Minibinder variants against LSm5

The target is the U6 snRNA-associated Sm-like protein LSm5 from Piroplasmida, and the binder is a 94-residue minibinder.

Target sequence: MSTIEASAVYLPLALIDKCLGSKIWIIMKNDKEITGTLRGFDDYMNMVLEDVVDYSFSADGVKTTELNDALVNGNNVAMLVPGGKPANLK

Starting binder: SNNSLFKFFIIPAVFHKTLEQNKEKIRNNPNYIEEQKEELKEIRKLAIRRFKKSGYSKEEIKEFKKVFAKAAKEGIKLLKLLKKEVEKELAEEQ

This is the structural model for those sequences.
């Protein structure tokens, strides 16, 4: 019973597992977005990304930063979009 | 666009915690479920804003809203079931 219930609580983590090695678009709670290739994650949705673009949104517009690697804190994640940010989006 | 993407990603905030972590929050905060409902509303607003800026069509945003509503309802339903379980556990301690 409890093992099955614990697995059900982790259903989004099973979906994230399918994204390993693929581009992902992460929408953060704090007016940030991050794209990159998912290389690893843990039970708390902390994620290790490669080939990263960090988007920081403010009243002054968007600031982008390119990084080789990034560690994303799962507590700040609002949504995940598998496949990355579509190329035709501004 | 890949419509299956909206089926798989929509409720990370509700799913950040294990079953036991959610039970502990419920045990310690009588307003926890209402706070999660408010957080889901804010996530929905944020996502719609970001999708519009990213050029998603009205049809894609409408589909997101439908999928998000279903996922949010299921997440809150889970929290309500956990609350009943916590209440039973507290009653049995008496």
């Amino acid at each position: 019973m409890s093992t099955i219930e614990a697995s059900a609580v982790y259903l989004p983590l099973a979906l994230i597992d399918k994204c390993l090695g693929s581009k992902i678009w992460i929408i953060m709670k704090n007016d940030k977005e991050i794209t990159g290739t998912l290389r690893g994650f843990d039970d708390y949705m902390n994620m290790v990304l490669e080939d990263v673009v960090d988007y920081s949104f403010s009243a002054d517009g968007v600031k982008t930063t390119e990084l080789n690697d990034a560690l994303v804190n799962g507590n700040n994640v609002a949504m995940l979009v598998p496949g990355g940010k579509p190329a035709n989006l501004k | 666009s890949n419509n299956s993407l909206f089926k798989f990603f929509i409720i990370p905030a509700v799913f950040h915690k294990t079953l036991e972590q959610n039970k502990e929050k419920i045990r310690n905060n009588p307003n926890y479920i209402e706070e999660q409902k408010e957080e889901l509303k804010e996530i929905r607003k944020l996502a719609i804003r970001r999708f519009k800026k990213s050029g998603y069509s009205k049809e894609e945003i409408k589909e997101f809203k439908k999928v998000f509503a279903k996922a949010a309802k299921e997440g809150i339903k889970l929290l309500k079931l956990l609350k009943k379980e916590v209440e039973k556990e507290l009653a049995e301690e008496q």

The site includes a hydrophobic surface on the target's strands (Trp25, Ile27, Ala78, Met79), bordered by its charged Lys29, Asp31 and Glu33. Every structure and outcome here is computed, with binding judged from predicted complexes rather than measured. Each mutant is made from the best design so far, initially the starting binder, and compared with it. Residues below are the binder's unless assigned to the target.

Q: Gln21, in helix 1, grazes target Tyr44. Which is predicted to bind more strongly, Q21I or the starting binder?

A: Neither; the predictions look equivalent. Ile21 packs against target Tyr44 without evident benefit and is not kept.

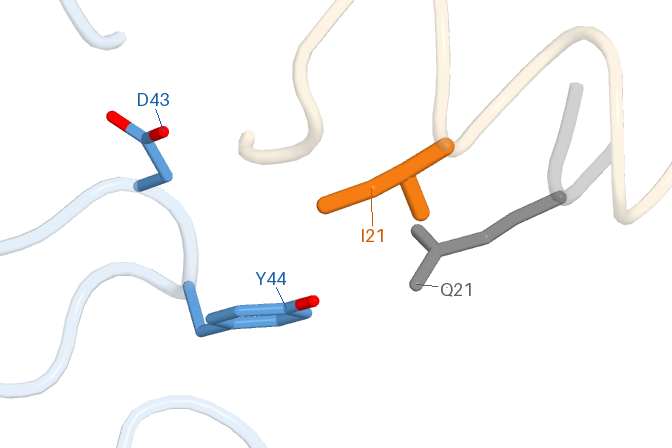
Q21I near target Asp43 and Tyr44, with the old side chain gray, the new one orange and target residues blue. Each close-up shows one of several predicted models, with close polar atoms joined by dashes; a bond that most other predictions lack is treated as absent in the text.

Q: Arg50, in helix 2, rests on target Ile27 and forms salt bridges with target Asp31 and Glu33. How does R50S compare in computed affinity?

A: Its predicted affinity is about the same, so Arg50 stays. The pose shifts, and Ser50 meets target Trp25 and hydrogen-bonds to target Glu33, perhaps offsetting the lost bridges.

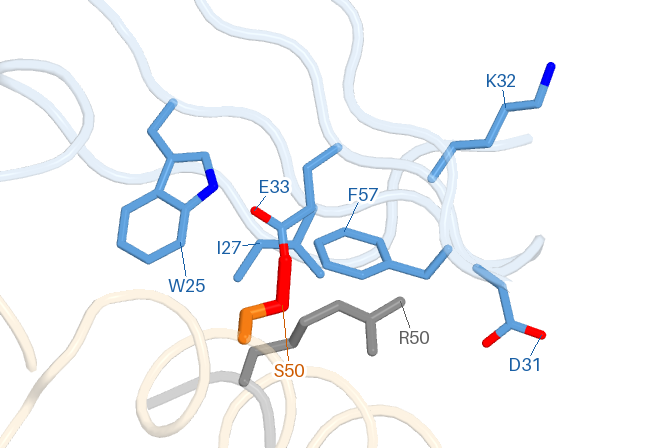
R50S with target Trp25, Ile27, Asp31 and Glu33.

Q: Should F8S, I10N, A13E and F51T together be avoided? Phe8 has no stable contact, Ile10 and Ala13 brush target Met79 and Ala78 respectively, and Phe51 covers target Trp25 and Met79.

A: Yes, predicted binding drops. No reliable pose emerges. Polar side chains probably suit this hydrophobic surface poorly, though no single replacement can be blamed.

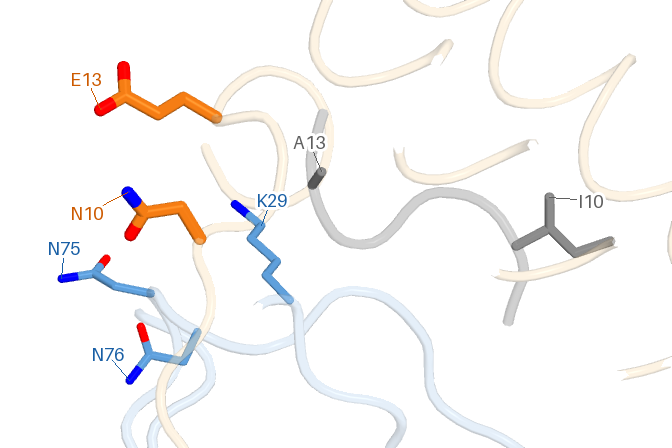
I10N and A13E, overlaid on the earlier pose, with target Lys29, Asn75 and Asn76.

Q: How are L5M, I43W, L46F and Y56N expected to affect complex formation? Leu5 and Leu46 only skim the target, Ile43 sits on target Ala78 and Met79, and Tyr56 on target Trp25 and Leu89.

A: Complex formation is predicted to be disfavoured. The binder cannot be placed confidently; crowding along helix 2 or loss of the tyrosine ring may contribute.

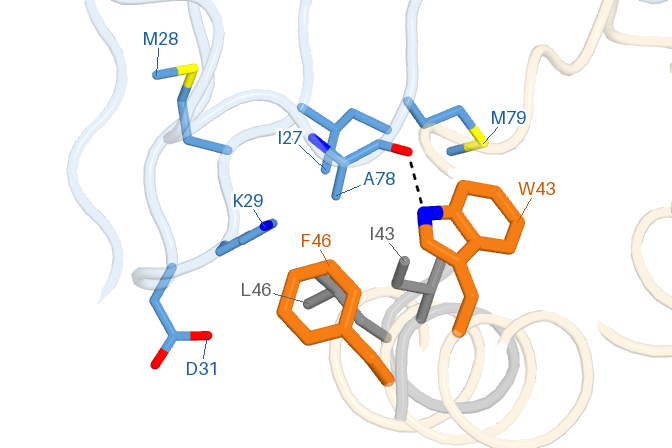
L46F and I43W with target Ile27, Lys29, Ala78 and Met79.

Q: Which is expected to bind more strongly, the starting binder or the mutant with L5M, L19Y, E39N and R50L? Leu5 grazes target Val81, Leu19 lacks a steady partner, Glu39 pairs with target Lys29, and Arg50 with target Asp31 and Glu33.

A: The starting binder is predicted to be stronger. The mutant's pose is uncertain, so lost charge pairing is only a possible cause.

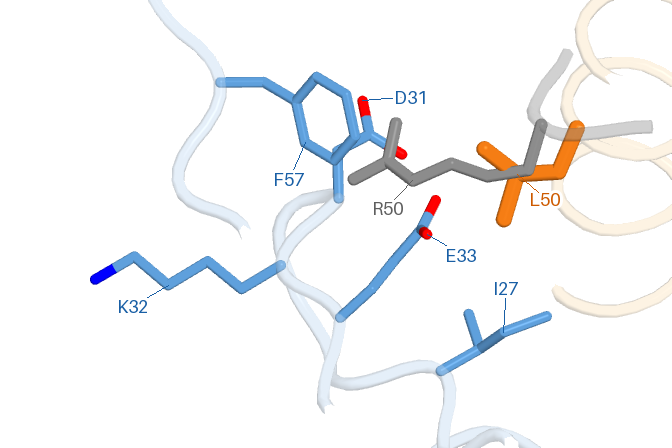
R50L with target Ile27, Asp31 and Glu33.

Q: In helix 2, Ala47 lies against target Met79, while Lys53 makes no lasting contact. How does A47K with K53R compare in modelled affinity?

A: It is predicted to fall short, so the starting binder remains. No dependable pose results. A long, charged lysine plausibly fits badly where alanine meets methionine.

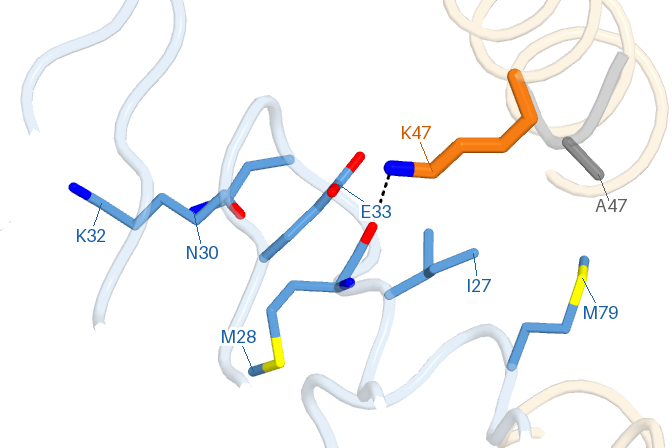
A47K with target Ile27, Glu33 and Met79.

Q: Phe9, in a loop, packs against target Pro82, and Arg50 contacts target Ile27, Asp31 and Glu33. Should F9G with R50T be avoided?

A: No, predicted binding rises greatly, and this becomes the best design so far. Gly9 only brushes target Val81 and Pro82, while Thr50 rests on target Ile27 and Glu33. Lys53 gains target Phe57, and Phe15 leaves target Pro12. Smaller side chains may let the loop and helix settle differently, but neither replacement is tested alone.

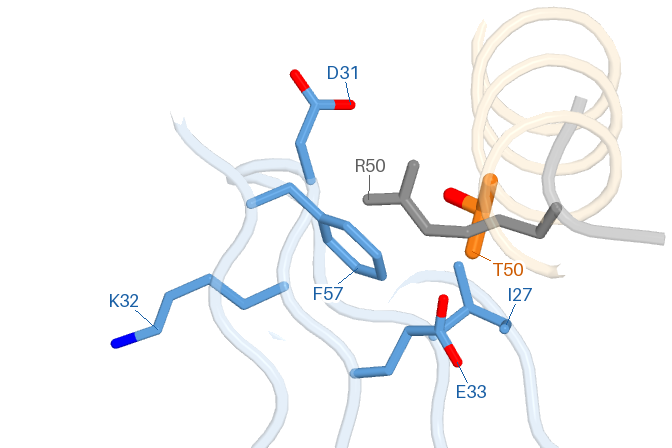
R50T with target Ile27, Glu33 and Phe57.

Q: Loop residue Ala13 now nestles against target Met45, Val77 and Ala78, sharing a backbone hydrogen bond with the last. What is A13T expected to do to complex formation?

A: It is predicted to disfavour it. Thr13 keeps those contacts, Phe51 gains target Ile27, and Lys53 pairs with target Asp31, so contacts do not explain the loss. A branched side chain may be awkward here.

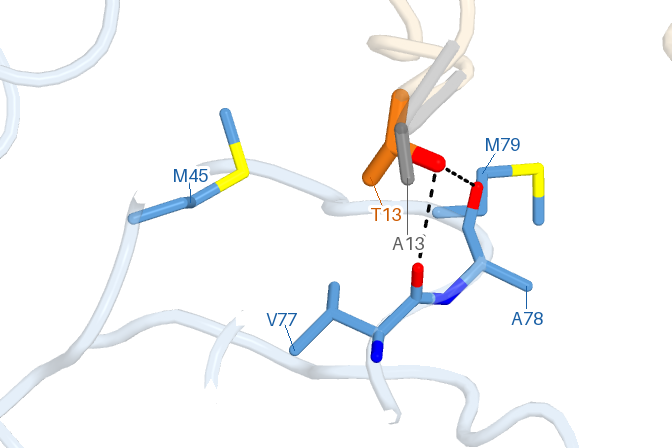
A13T with target Met45, Val77 and Ala78.

Q: His16, in the same loop, touches target Met45. Which has the stronger computed binding, H16L or the best design so far?

A: The mutant is predicted to be stronger and is carried forward. Leu16 contacts target Ile16 as well as Met45, likely suiting these nonpolar neighbours better than histidine does. Thr18 and Gln21 also engage target Asp43, and Phe51 reaches target Ile27.

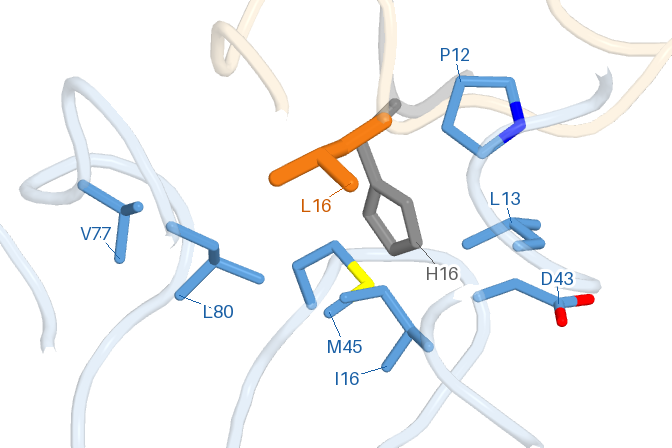
H16L with target Ile16, Asp43 and Met45.

Q: Leu5, near the binder's N terminus, lies on target Pro86. How does L5P compare in expected affinity?

A: The predictions match closely, so it is not adopted here. Pro5 keeps the same contact.

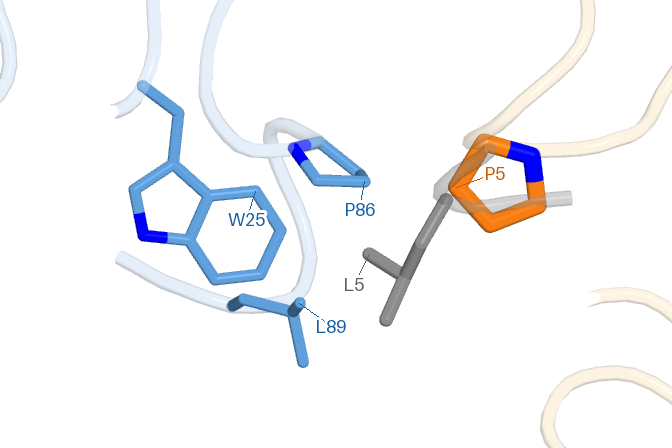
L5P with target Trp25, Pro86 and Leu89.

Q: Should L5V, at that same contact with target Pro86, be avoided?

A: Not necessarily; it is computed to be neutral, and Leu5 stays. Valine also touches that proline, suggesting that several nonpolar shapes serve.

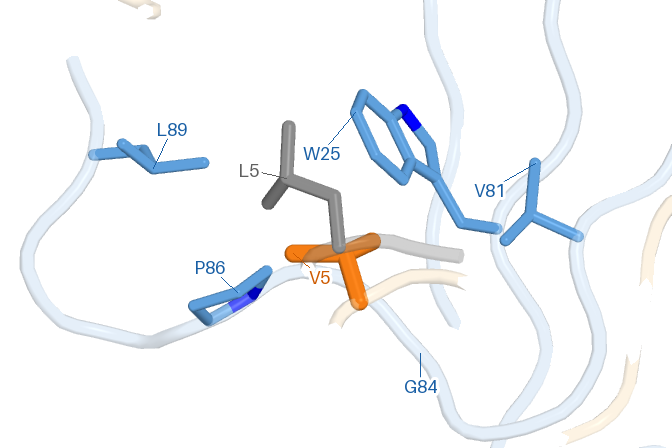
L5V with target Val81, Pro86 and Leu89.

Q: Ile43 sits on target Ala78 and Met79, and Leu81, in helix 3, on target Ile4. How are I43M and L81I expected to affect complex formation?

A: They are predicted to leave it unaffected and are not kept. Met43 trades target Met79 for Lys29, while Ile81 retains its partner. Gains and losses elsewhere may cancel.

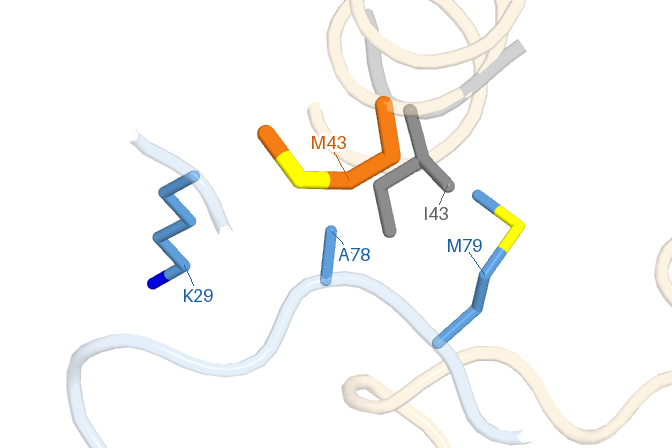
I43M with target Lys29, Ala78 and Met79.

Q: How does the mutant with L5P, I10V, L19I and K53R rank against the best design so far? Leu5 touches target Pro86, Ile10 target Met79 and Val81, and Lys53 target Phe57; Leu19 has no steady partner.

A: It is modelled as stronger, and all four replacements are carried forward. Ile19 reaches target Ala8 and Val9, and Arg53 adds a salt bridge to target Asp31. Val10 keeps only target Met79, while Ile11 gains target Pro82. Since L5P alone is neutral, the benefit probably comes from among the other three.

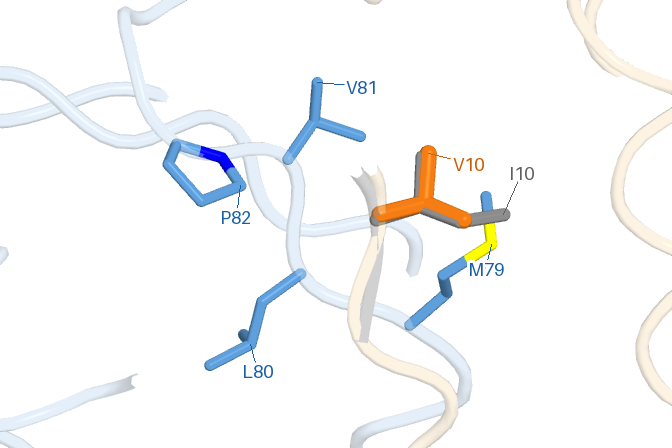
I10V with target Met79, Val81 and Pro82.

Q: Loop residue Tyr56 rests on target Trp25 and Leu89, and Leu81 on target Ile4. How does Y56R with L81E compare in predicted affinity?

A: Expected affinity is about equal, and neither is kept. Arg56 lies against target Trp25 and Pro86, near the like charge of target Lys85, while Glu81 makes no stable contact. New packing, including Phe6 on target Trp25, may compensate.

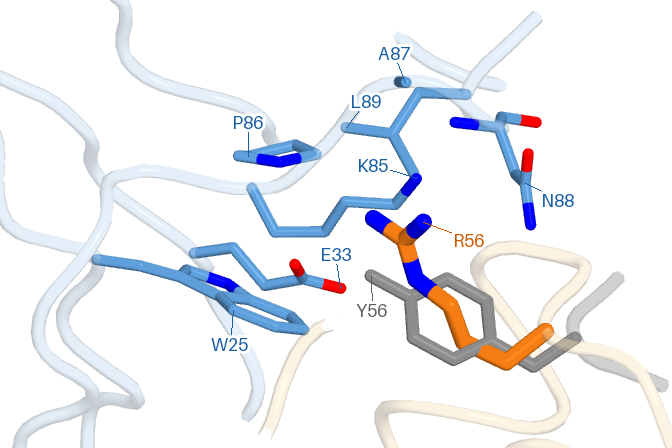
Y56R with target Trp25, Lys85, Pro86 and Leu89.

Q: Should A13I, R49E, R53M and E85V together be avoided? Ala13 adjoins target Val77 and Ala78, Arg49 and Arg53 both pair with target Asp31, and Glu85 has no regular contact.

A: Yes, modelled binding drops. Both salt bridges vanish, although Ile13 adds target Met45, Met53 holds target Phe57, and Val85 finds target Ile4. The lost charge pairing may be responsible, as may branching at position 13, echoing A13T.

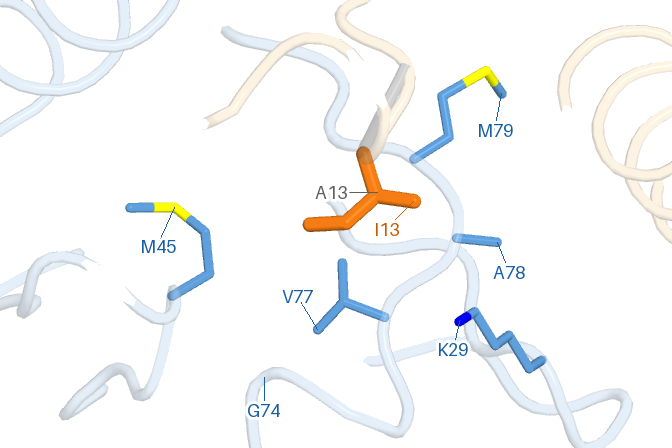
A13I with target Met45, Val77 and Ala78.

Q: Lys23, in helix 1, has no lasting target contact. What is K23N expected to do to complex formation?

A: No effect is predicted, and Lys23 stays. Asn23 is likewise unengaged, which probably explains the tolerance.

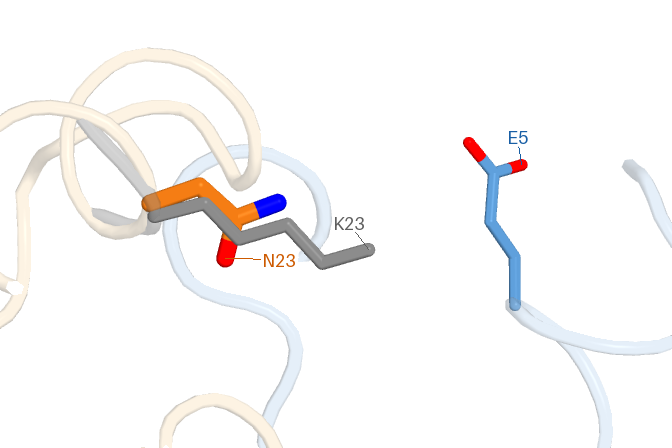
K23N with target Glu5.

Q: Phe51 covers target Trp25, Ile27 and Met79, while Glu89, in helix 3, has no steady partner. Which is expected to bind more strongly, F51M with E89W or the best design so far?

A: The prediction favours the best design so far. Met51 merely grazes target Trp25, Trp89 finds no partner, and Gln21 loses its hydrogen bond to the target. Removing the phenyl ring is the likelier cause.

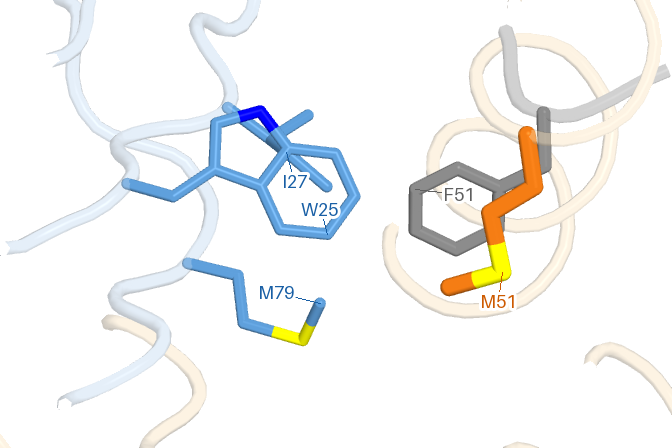
F51M with target Trp25, Ile27 and Met79.

Q: How does the mutant with K17L, T18S, I19L and Q21E compare in computed affinity? Lys17 skims target Pro12, Thr18 meets target Leu13 and Asp43, Ile19 meets target Ala8 and Val9, and Gln21 hydrogen-bonds to the backbone of target Asp43.

A: It is predicted to fall short. Positions 17 to 19 hold no steady contacts, Glu21 only brushes target Tyr44, and Ser54 loses its hydrogen bond to target Glu33. This stretch seems to depend on precise side-chain fit, though the replacements cannot be separated.

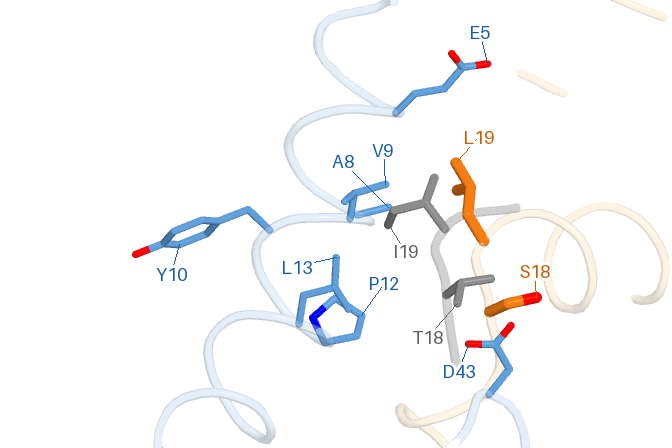
I19L and T18S with target Ala8, Val9, Leu13 and Asp43.

The overall best design carries L5P, F9G, I10V, H16L, L19I, R50T and K53R, and is predicted to bind far better than the start, with a confidently modelled interface.

Final sequence: SNNSPFKFGVIPAVFLKTIEQNKEKIRNNPNYIEEQKEELKEIRKLAIRTFKRSGYSKEEIKEFKKVFAKAAKEGIKLLKLLKKEVEKELAEEQ

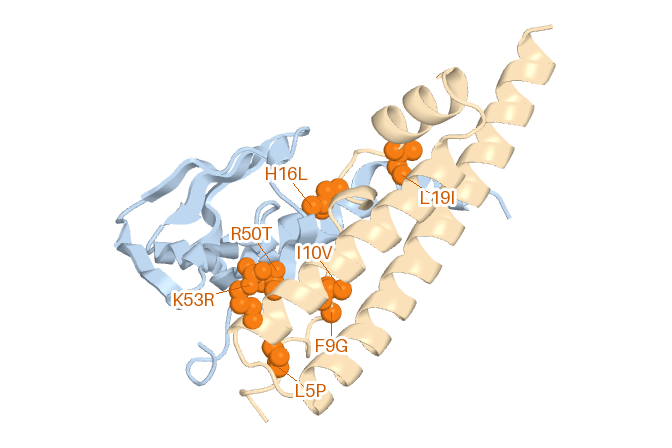
The whole final complex, with the target pale blue, the binder pale orange and side chains that differ from the start as orange spheres.

The predictions favour a binder that covers the target's strands with nonpolar side chains. An aromatic Phe51 spans target Trp25, Ile27 and Met79, and Val10, Ile43, Phe64 and Phe68 also gather around that methionine. Ile11 and Ala13 make backbone hydrogen bonds to target Leu80 and Ala78 respectively. In that loop, small alanine is preferred at 13 and hydrophobic leucine at 16. Gly9 and Thr50 are favoured as a pair.

Around this core, the favoured design offers Arg49 and Arg53 to target Asp31, Ile19 to target Ala8 and Val9, and Thr18 and Gln21 to target Asp43. Positions 5, 23 and 81 appear tolerant. The predictions argue against branching at 13 and, less certainly because the replacements come in groups, against losing the ring at 51, adding bulky aromatics at 43 and 46, placing lysine at 47, or removing the positive charges at 49 and 53.